# A minibinder against Anaerococcus acylphosphatase

The target is acylphosphatase from Anaerococcus.

Target sequence: MKRYKILFKGRVQGVGFRYTSKVIADKLNLTGTIENLYNGDVECYIQGSEQNIDKFIQDMKNQRYIRIESIDKTQVVIMEGEMSYKIIG

Starting minibinder: NNEKMSEKEIRENIKYILEMFGKLLGEETTIEIAKEDLKDLERVQGREPKTEEQIEELIKEVQKEIEQ

Modelled complex:
Amino acid sequence: MKRYKILFKGRVQGVGFRYTSKVIADKLNLTGTIENLYNGDVECYIQGSEQNIDKFIQDMKNQRYIRIESIDKTQVVIMEGEMSYKIIG
Amino acid sequence: NNEKMSEKEIRENIKYILEMFGKLLGEETTIEIAKEDLKDLERVQGREPKTEEQIEELIKEVQKEIEQ
């Protein structure tokens, strides 16, 4: 089990990104948070198996109107007791 | 990275939201998602904001297309 902070840049706001990510994360049993940043980026914290986190990222790349131009992924400390994936902004 | 979506692409993105999330989250919640998403798109692409009435009409038009 691992936790990452992921910064998504590109055409990632206004294209259903956060809500698509919740459907995929819930399907993959991932927990975390996602939030639109004022500068147009999307910041995600994602926690679960490395395999399912990789699938989550690949699935987000394969959406019709989402265009991810860069991904900055940084490993962070596990959040114990996190039970859901939430859109927080 | 300042590439603007065409009117056709905006309508197709709204259609995507309505179809993908309508059954999962219910119609009212999904419409609010589409409205919020469109406002975010307008901000990040530097577009003239639509009025609430214009947004409602656009969503109604897209809903009608889905029902075909």

Nothing here is measured in a laboratory: every structure and every effect on binding is a model's prediction.

## The binder's N-terminal loop and helix 2

What would you expect E3K to do to binding, if anything?

Probably nothing, by the prediction. Glu3, in the binder's N-terminal loop, forms a salt bridge with the target's Arg67, while lysine makes no lasting contact. That bridge seems to contribute little, and the starting design stays.

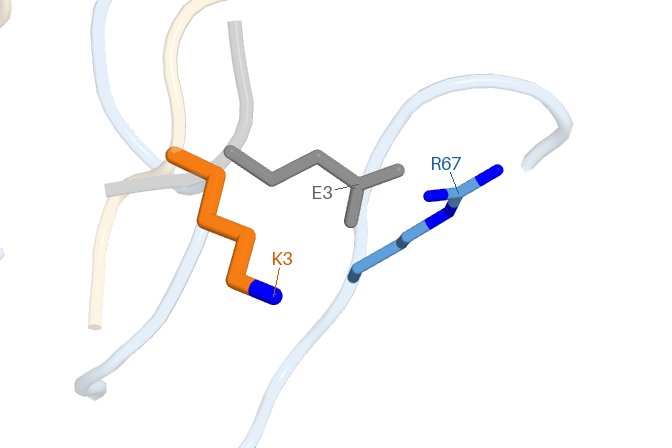
Close-up of E3K with the target's Arg67, showing the old side chain in gray, the new one in orange and target residues in blue. Throughout, dashed lines are the polar contacts of just the one model drawn; some don't hold up in repeat predictions, and the text doesn't count them.

Is it correct to say that R43E outperforms the starting design?

No, it is predicted to underperform. Arg43, on the binder's helix 2, hydrogen-bonds to the target's Gln13 and the backbone of its Tyr38. Glutamate is shorter and cannot donate such bonds, a possible explanation, though the variant has no reliable pose to inspect. Arg43 stays.

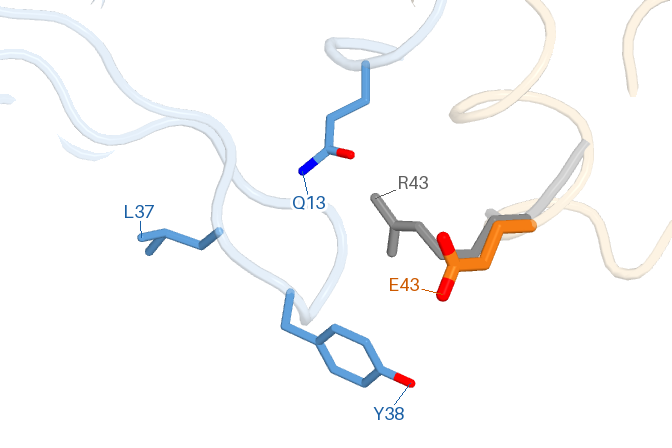
R43E laid onto the earlier design's pose, with the target's Gln13, Leu37 and Tyr38.

## Facing the target's Tyr19, Gly14 and Tyr65

Does F21R together with L41F hurt or help?

The pair hurts predicted binding badly and is dropped. The binder's Phe21, on helix 1, rests against the target's Tyr19 and Val23, and its Leu41, on helix 2, against the target's Gly14. The variant cannot be placed with confidence. Charge on a nonpolar patch or extra bulk against glycine could each be responsible.

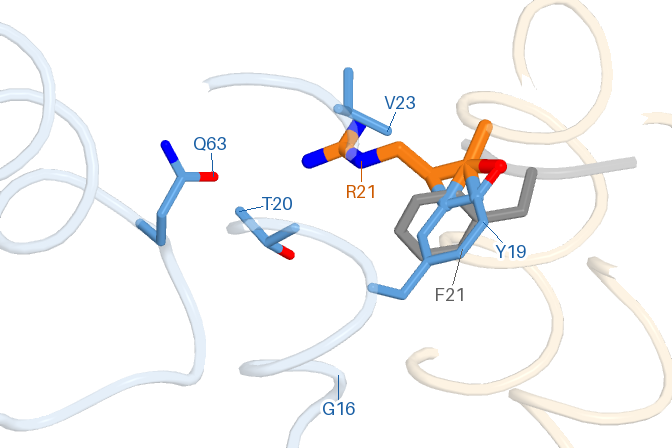
F21R with the target's Gly16, Tyr19, Thr20, Val23 and Gln63.

Should I expect E12M with L41V to boost binding?

No, the model points to a decline, so neither is kept. Glu12, on helix 1, forms a salt bridge with the target's Arg64 and both hydrogen-bonds to and packs against its Tyr65. Methionine cannot make that bridge, and valine offers less reach toward the target's Gly14. The pose is uncertain, and the two effects cannot be separated.

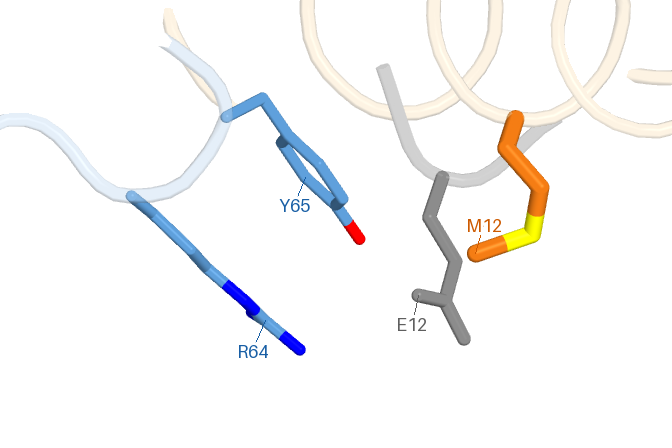
E12M with the target's Arg64 and Tyr65.

How is E9L likely to affect binding?

Predicted binding stays about level. Position 9, on helix 1, only grazes the target's Tyr65 as either glutamate or leucine, so it probably lies too far out to matter. The binder's Tyr16 gains packing against that tyrosine without clear benefit, and Glu9 remains.

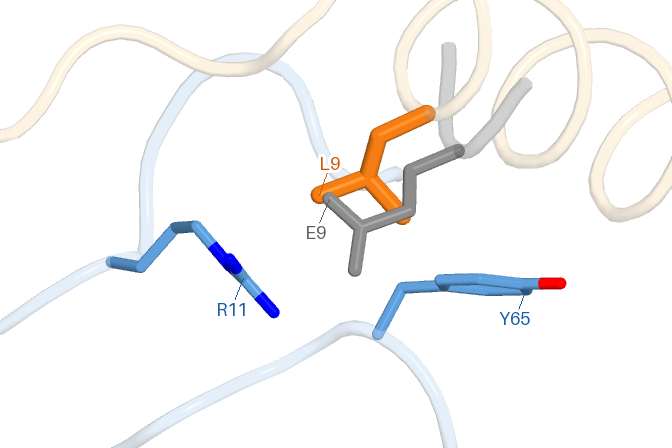
E9L with the target's Arg11 and Tyr65.

Does E3L outperform the starting design?

No, the two are computed to be on par. Leucine trades the salt bridge with the target's Arg67 for packing against its Arg11, and the binder's Arg43 settles against the target's Tyr38. Together with E3K, this suggests a tolerant position. Glu3 stays.

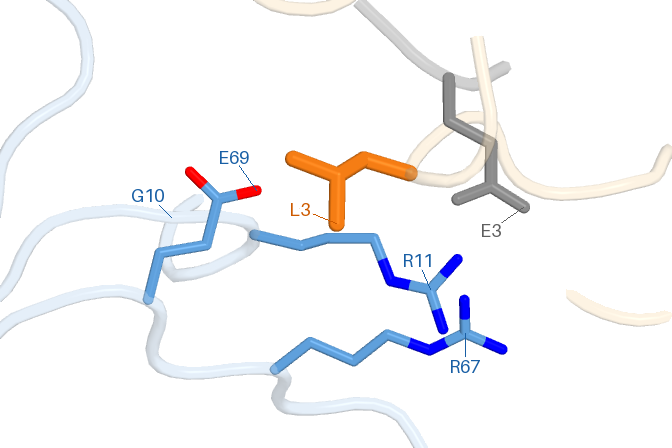
E3L with the target's Gly10, Arg11, Arg67 and Glu69.

## Around the target's loop from Gln13 to Gly16

Does D37P hurt or help?

It hurts in the prediction and is set aside. Asp37, on helix 2, lies against the target's Gly14 and hydrogen-bonds to the backbone of its Val15 and Gly16. No dependable pose emerges with proline, which lacks a backbone NH and may distort the helix.

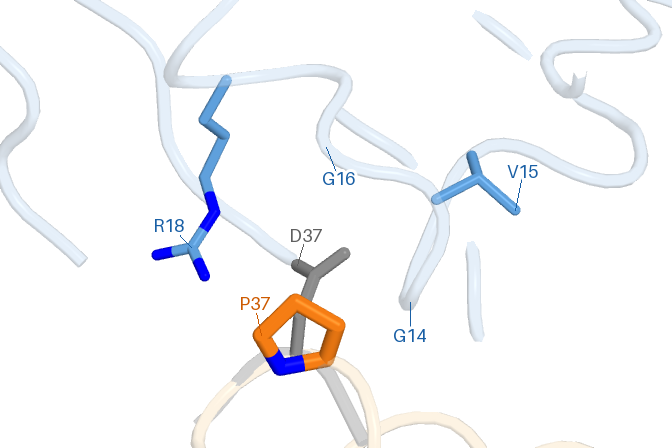
D37P with the target's Gly14, Val15, Gly16 and Arg18.

Should I expect D37V to boost binding?

Yes, a boost is predicted, and this becomes the best design so far. Valine gives up the aspartate's hydrogen bonds and packs against the target's Gly14 and Val15. The binder also loses Asn13's packing on the target's Val15, and hydrogen bonds from Tyr16 to the target's Thr20 and from Arg43 to its Tyr38.

A compact nonpolar group may suit this spot because it avoids the cost of stripping water from a charge. Proline's trouble, then, probably lies in its backbone rather than the lost bonds.

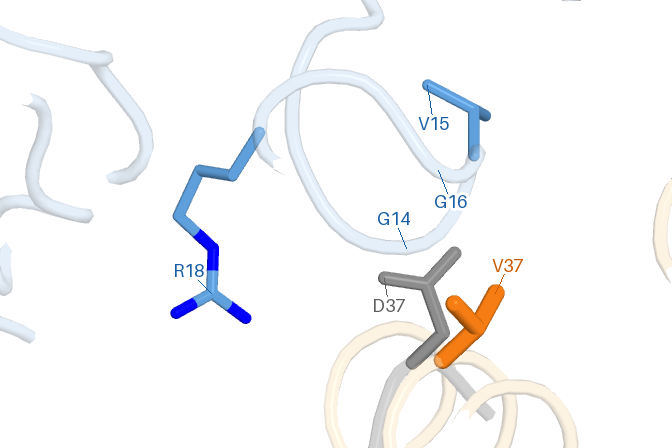
D37V with the target's Gly14, Val15, Gly16 and Arg18.

What would you expect from N13L combined with I33Y?

Weaker binding, according to the model, so the pair is not adopted. The binder's Asn13, on helix 1, hydrogen-bonds to the backbone of the target's Gly14 and touches its Tyr65. Ile33, on helix 2, leans on the target's Tyr19. The variant's pose is unreliable, leaving it open which substitution is costly.

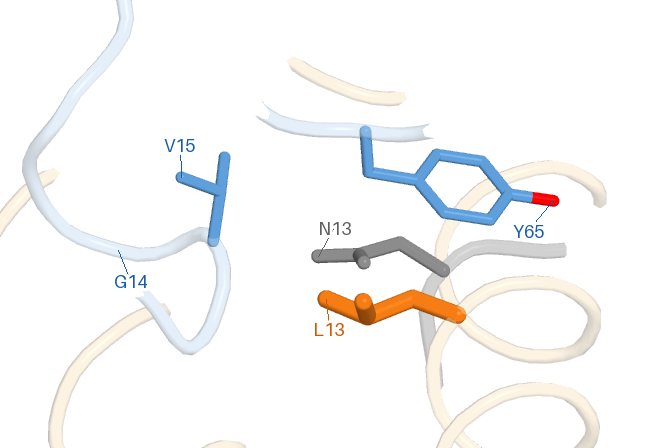
N13L with the target's Gly14, Val15 and Tyr65.

Does D40L outperform the best design so far?

No, it falls far behind in predicted binding and has no trustworthy pose. Asp40, on helix 2, forms a salt bridge with the target's Arg18 and a hydrogen bond with its Asn36. Leucine can do neither, which suggests that this site needs a polar, preferably acidic, partner. Asp40 stays.

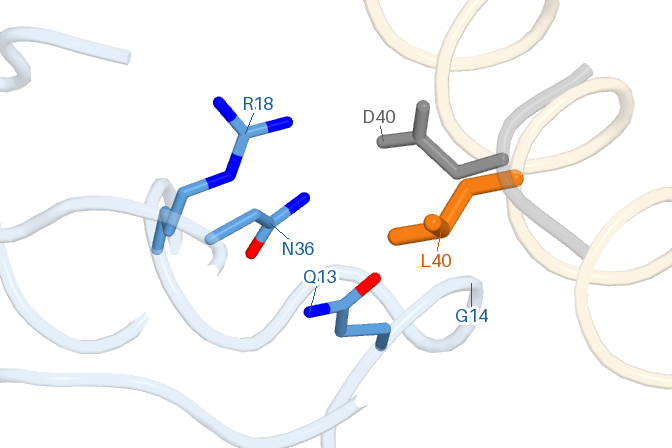
D40L laid onto the earlier design's pose, with the target's Gln13, Gly14, Arg18 and Asn36.

## Beside the target's Tyr19, Tyr65 and Arg11

Does I33P hurt or help?

It hurts modelled binding and is discarded. Proline still packs against the target's Tyr19, but the binder's Glu36 loses its hydrogen bond to that residue, and Met5 leaves the target's Arg11. The binder's Val37 shifts from the target's Gly14 to Gly16, while Asp40 gains contact with that Gly14. Proline may be changing how helix 2 sits.

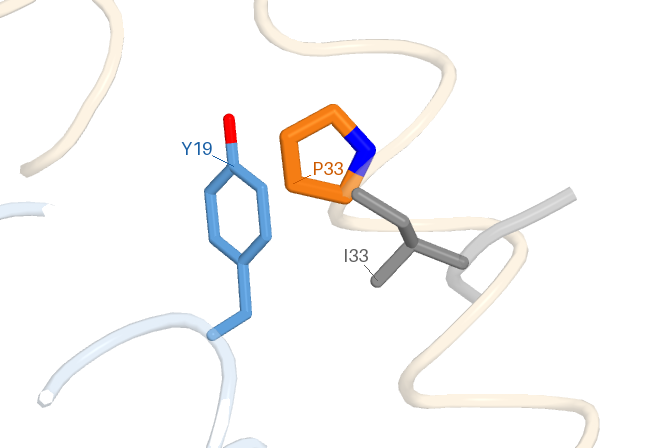
I33P with the target's Tyr19.

Should I expect E12S with N13L to boost binding?

Yes, the predicted gain is large, and both enter the best design so far. Glu12, by now only packing against the target's Tyr65, gives way to a serine whose backbone hydrogen-bonds to it. Leu13 trades the bond to the target's Gly14 for packing against both its Val15 and Tyr65. The binder's Met20 and Phe21 gain contact with the target's Thr20, though Asp40 loses its bond to the target's Asn36 and Met5 leaves its Arg11.

A small residue beside a nonpolar one may let helix 1 fit more closely. Neither is tested alone, and N13L also appears in the weaker I33Y variant, so the credit belongs to the pair.

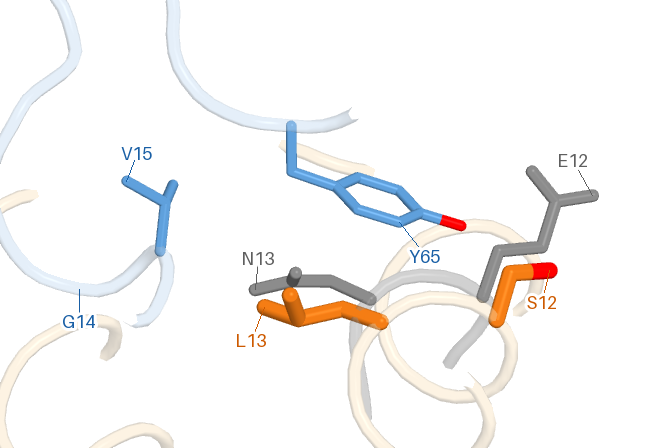
N13L and E12S with the target's Gly14, Val15 and Tyr65.

What is Q45E likely to do?

It is predicted to strengthen binding and is carried forward. Gln45, on helix 2, has no persistent contact, whereas the similarly sized glutamate forms a salt bridge with the target's Arg11, the likely source of the gain. The backbone of the binder's Glu3 also bonds to that arginine, while Met5 parts from the target's Tyr65.

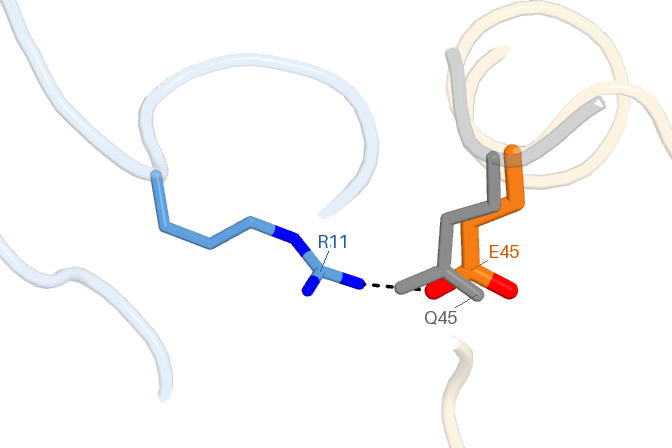
Q45E with the target's Arg11.

## Along helix 2 and elsewhere on the binder

Does N1D with L41V outperform the best design so far?

No, it is computed to be far weaker, and neither is retained. The binder's first residue only brushes the target's Arg67 either way, and Val41 still meets the target's Gly14. However, the binder's Arg43 comes close to the target's like-charged Arg18, and Phe21, Leu24 and Val37 lose packing on the target's Tyr19, Val23 and Val15, respectively. The shorter valine may shift the fit, but N1D cannot be excluded.

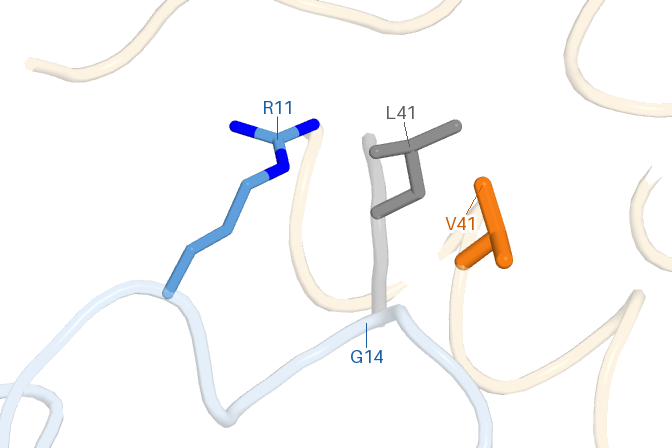
L41V with the target's Arg11 and Gly14.

Does I33V with K50L hurt or help?

The pair hurts predicted binding and is left out. Valine touches the target's Tyr19 as isoleucine does, and position 50, in a binder loop, makes no steady contact before or after. The contacts do not explain the decline.

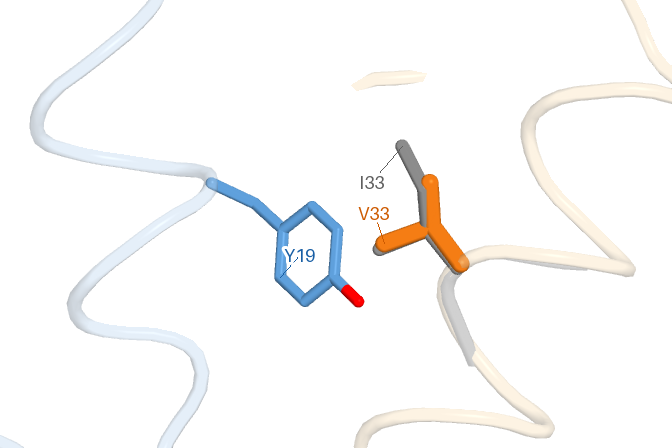
I33V with the target's Tyr19.

Should I expect F21E with D40E to boost binding?

No, a decline is predicted, so both are dropped. Glu40 keeps the salt bridge with the target's Arg18 and adds contacts with its Gln13, Gly14 and Asn36. But Glu21 loses Phe21's packing on the target's Tyr19, Thr20 and Val23, and the binder's Ser12 and Tyr16 let go of the target's Tyr65. Losing the aromatic ring plausibly outweighs the gains, although neither substitution is isolated.

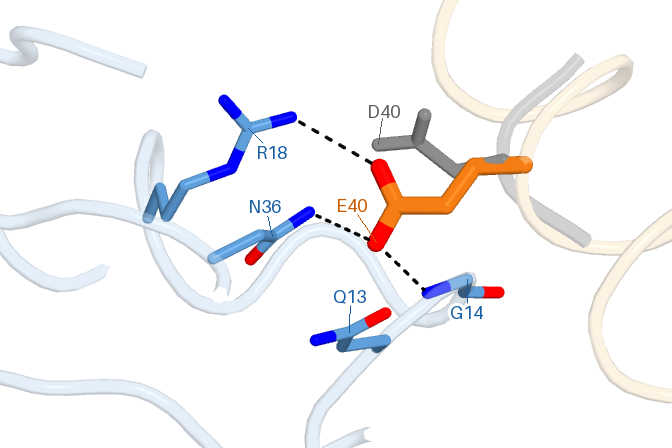
D40E with the target's Gln13, Gly14, Arg18 and Asn36.

What would you expect V37A with D40E to do?

Predicted binding weakens greatly, and the pair is not kept. The binder's Val37 now covers the target's Val15, Gly16 and Tyr19, whereas alanine scarcely reaches its Gly14. Glu40 again engages the target's Arg18, Gly14 and Asn36, and Glu36 gains bonds to its Arg18 and Tyr19. Yet the binder's Leu41 loses its packing and Glu45 its salt bridge. Alanine may leave a gap, or the longer glutamate may displace the helix.

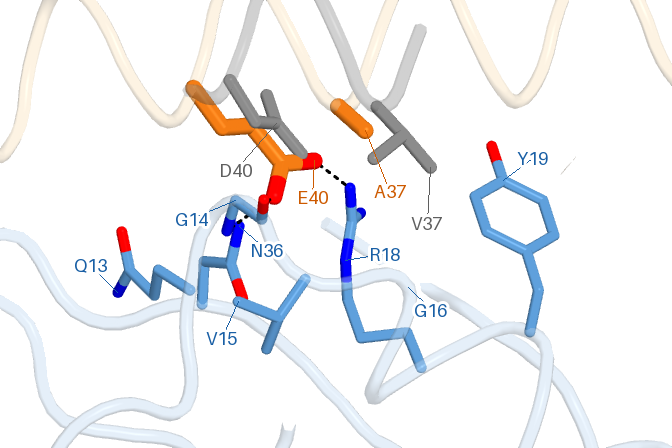
D40E and V37A with the target's Gln13, Gly14, Val15, Gly16, Arg18, Tyr19 and Asn36.

## The whole interface

The best design overall carries E12S, N13L, D37V and Q45E. It is predicted to bind far better than the start, with a confidently modelled interface.

Final sequence: NNEKMSEKEIRSLIKYILEMFGKLLGEETTIEIAKEVLKDLERVEGREPKTEEQIEELIKEVQKEIEQ

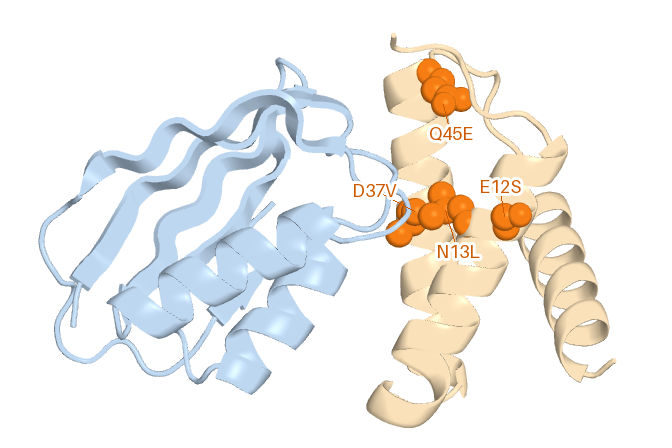
The final complex, with the target in pale blue, the binder in pale orange and side chains that differ from the start as orange spheres.

What does this target want from a binder?

The predictions favor nonpolar cover over the target's Gly14 to Gly16 and its neighbouring helix. The binder supplies this with Val37 and Leu41 at the loop, and Met20, Phe21, Leu24 and Ile33 over the target's Tyr19, Thr20 and Val23. At the target's Tyr65, they favor small Ser12 paired with nonpolar Leu13, alongside the binder's aromatic Tyr16.

They also favor acids facing particular arginines: the binder's Asp40 at the target's Arg18, and Glu45 at its Arg11. The binder's Arg43 is worth keeping as a hydrogen-bond donor to the target's Gln13, while positions 3 and 9 appear tolerant.

The predictions argue against proline at binder positions 33 and 37, leucine at 40 and glutamate at 43. Charge at 21, resizing 33 or 41, alanine at 37 and glutamate at 40 also look unfavorable, though that evidence comes only from paired substitutions.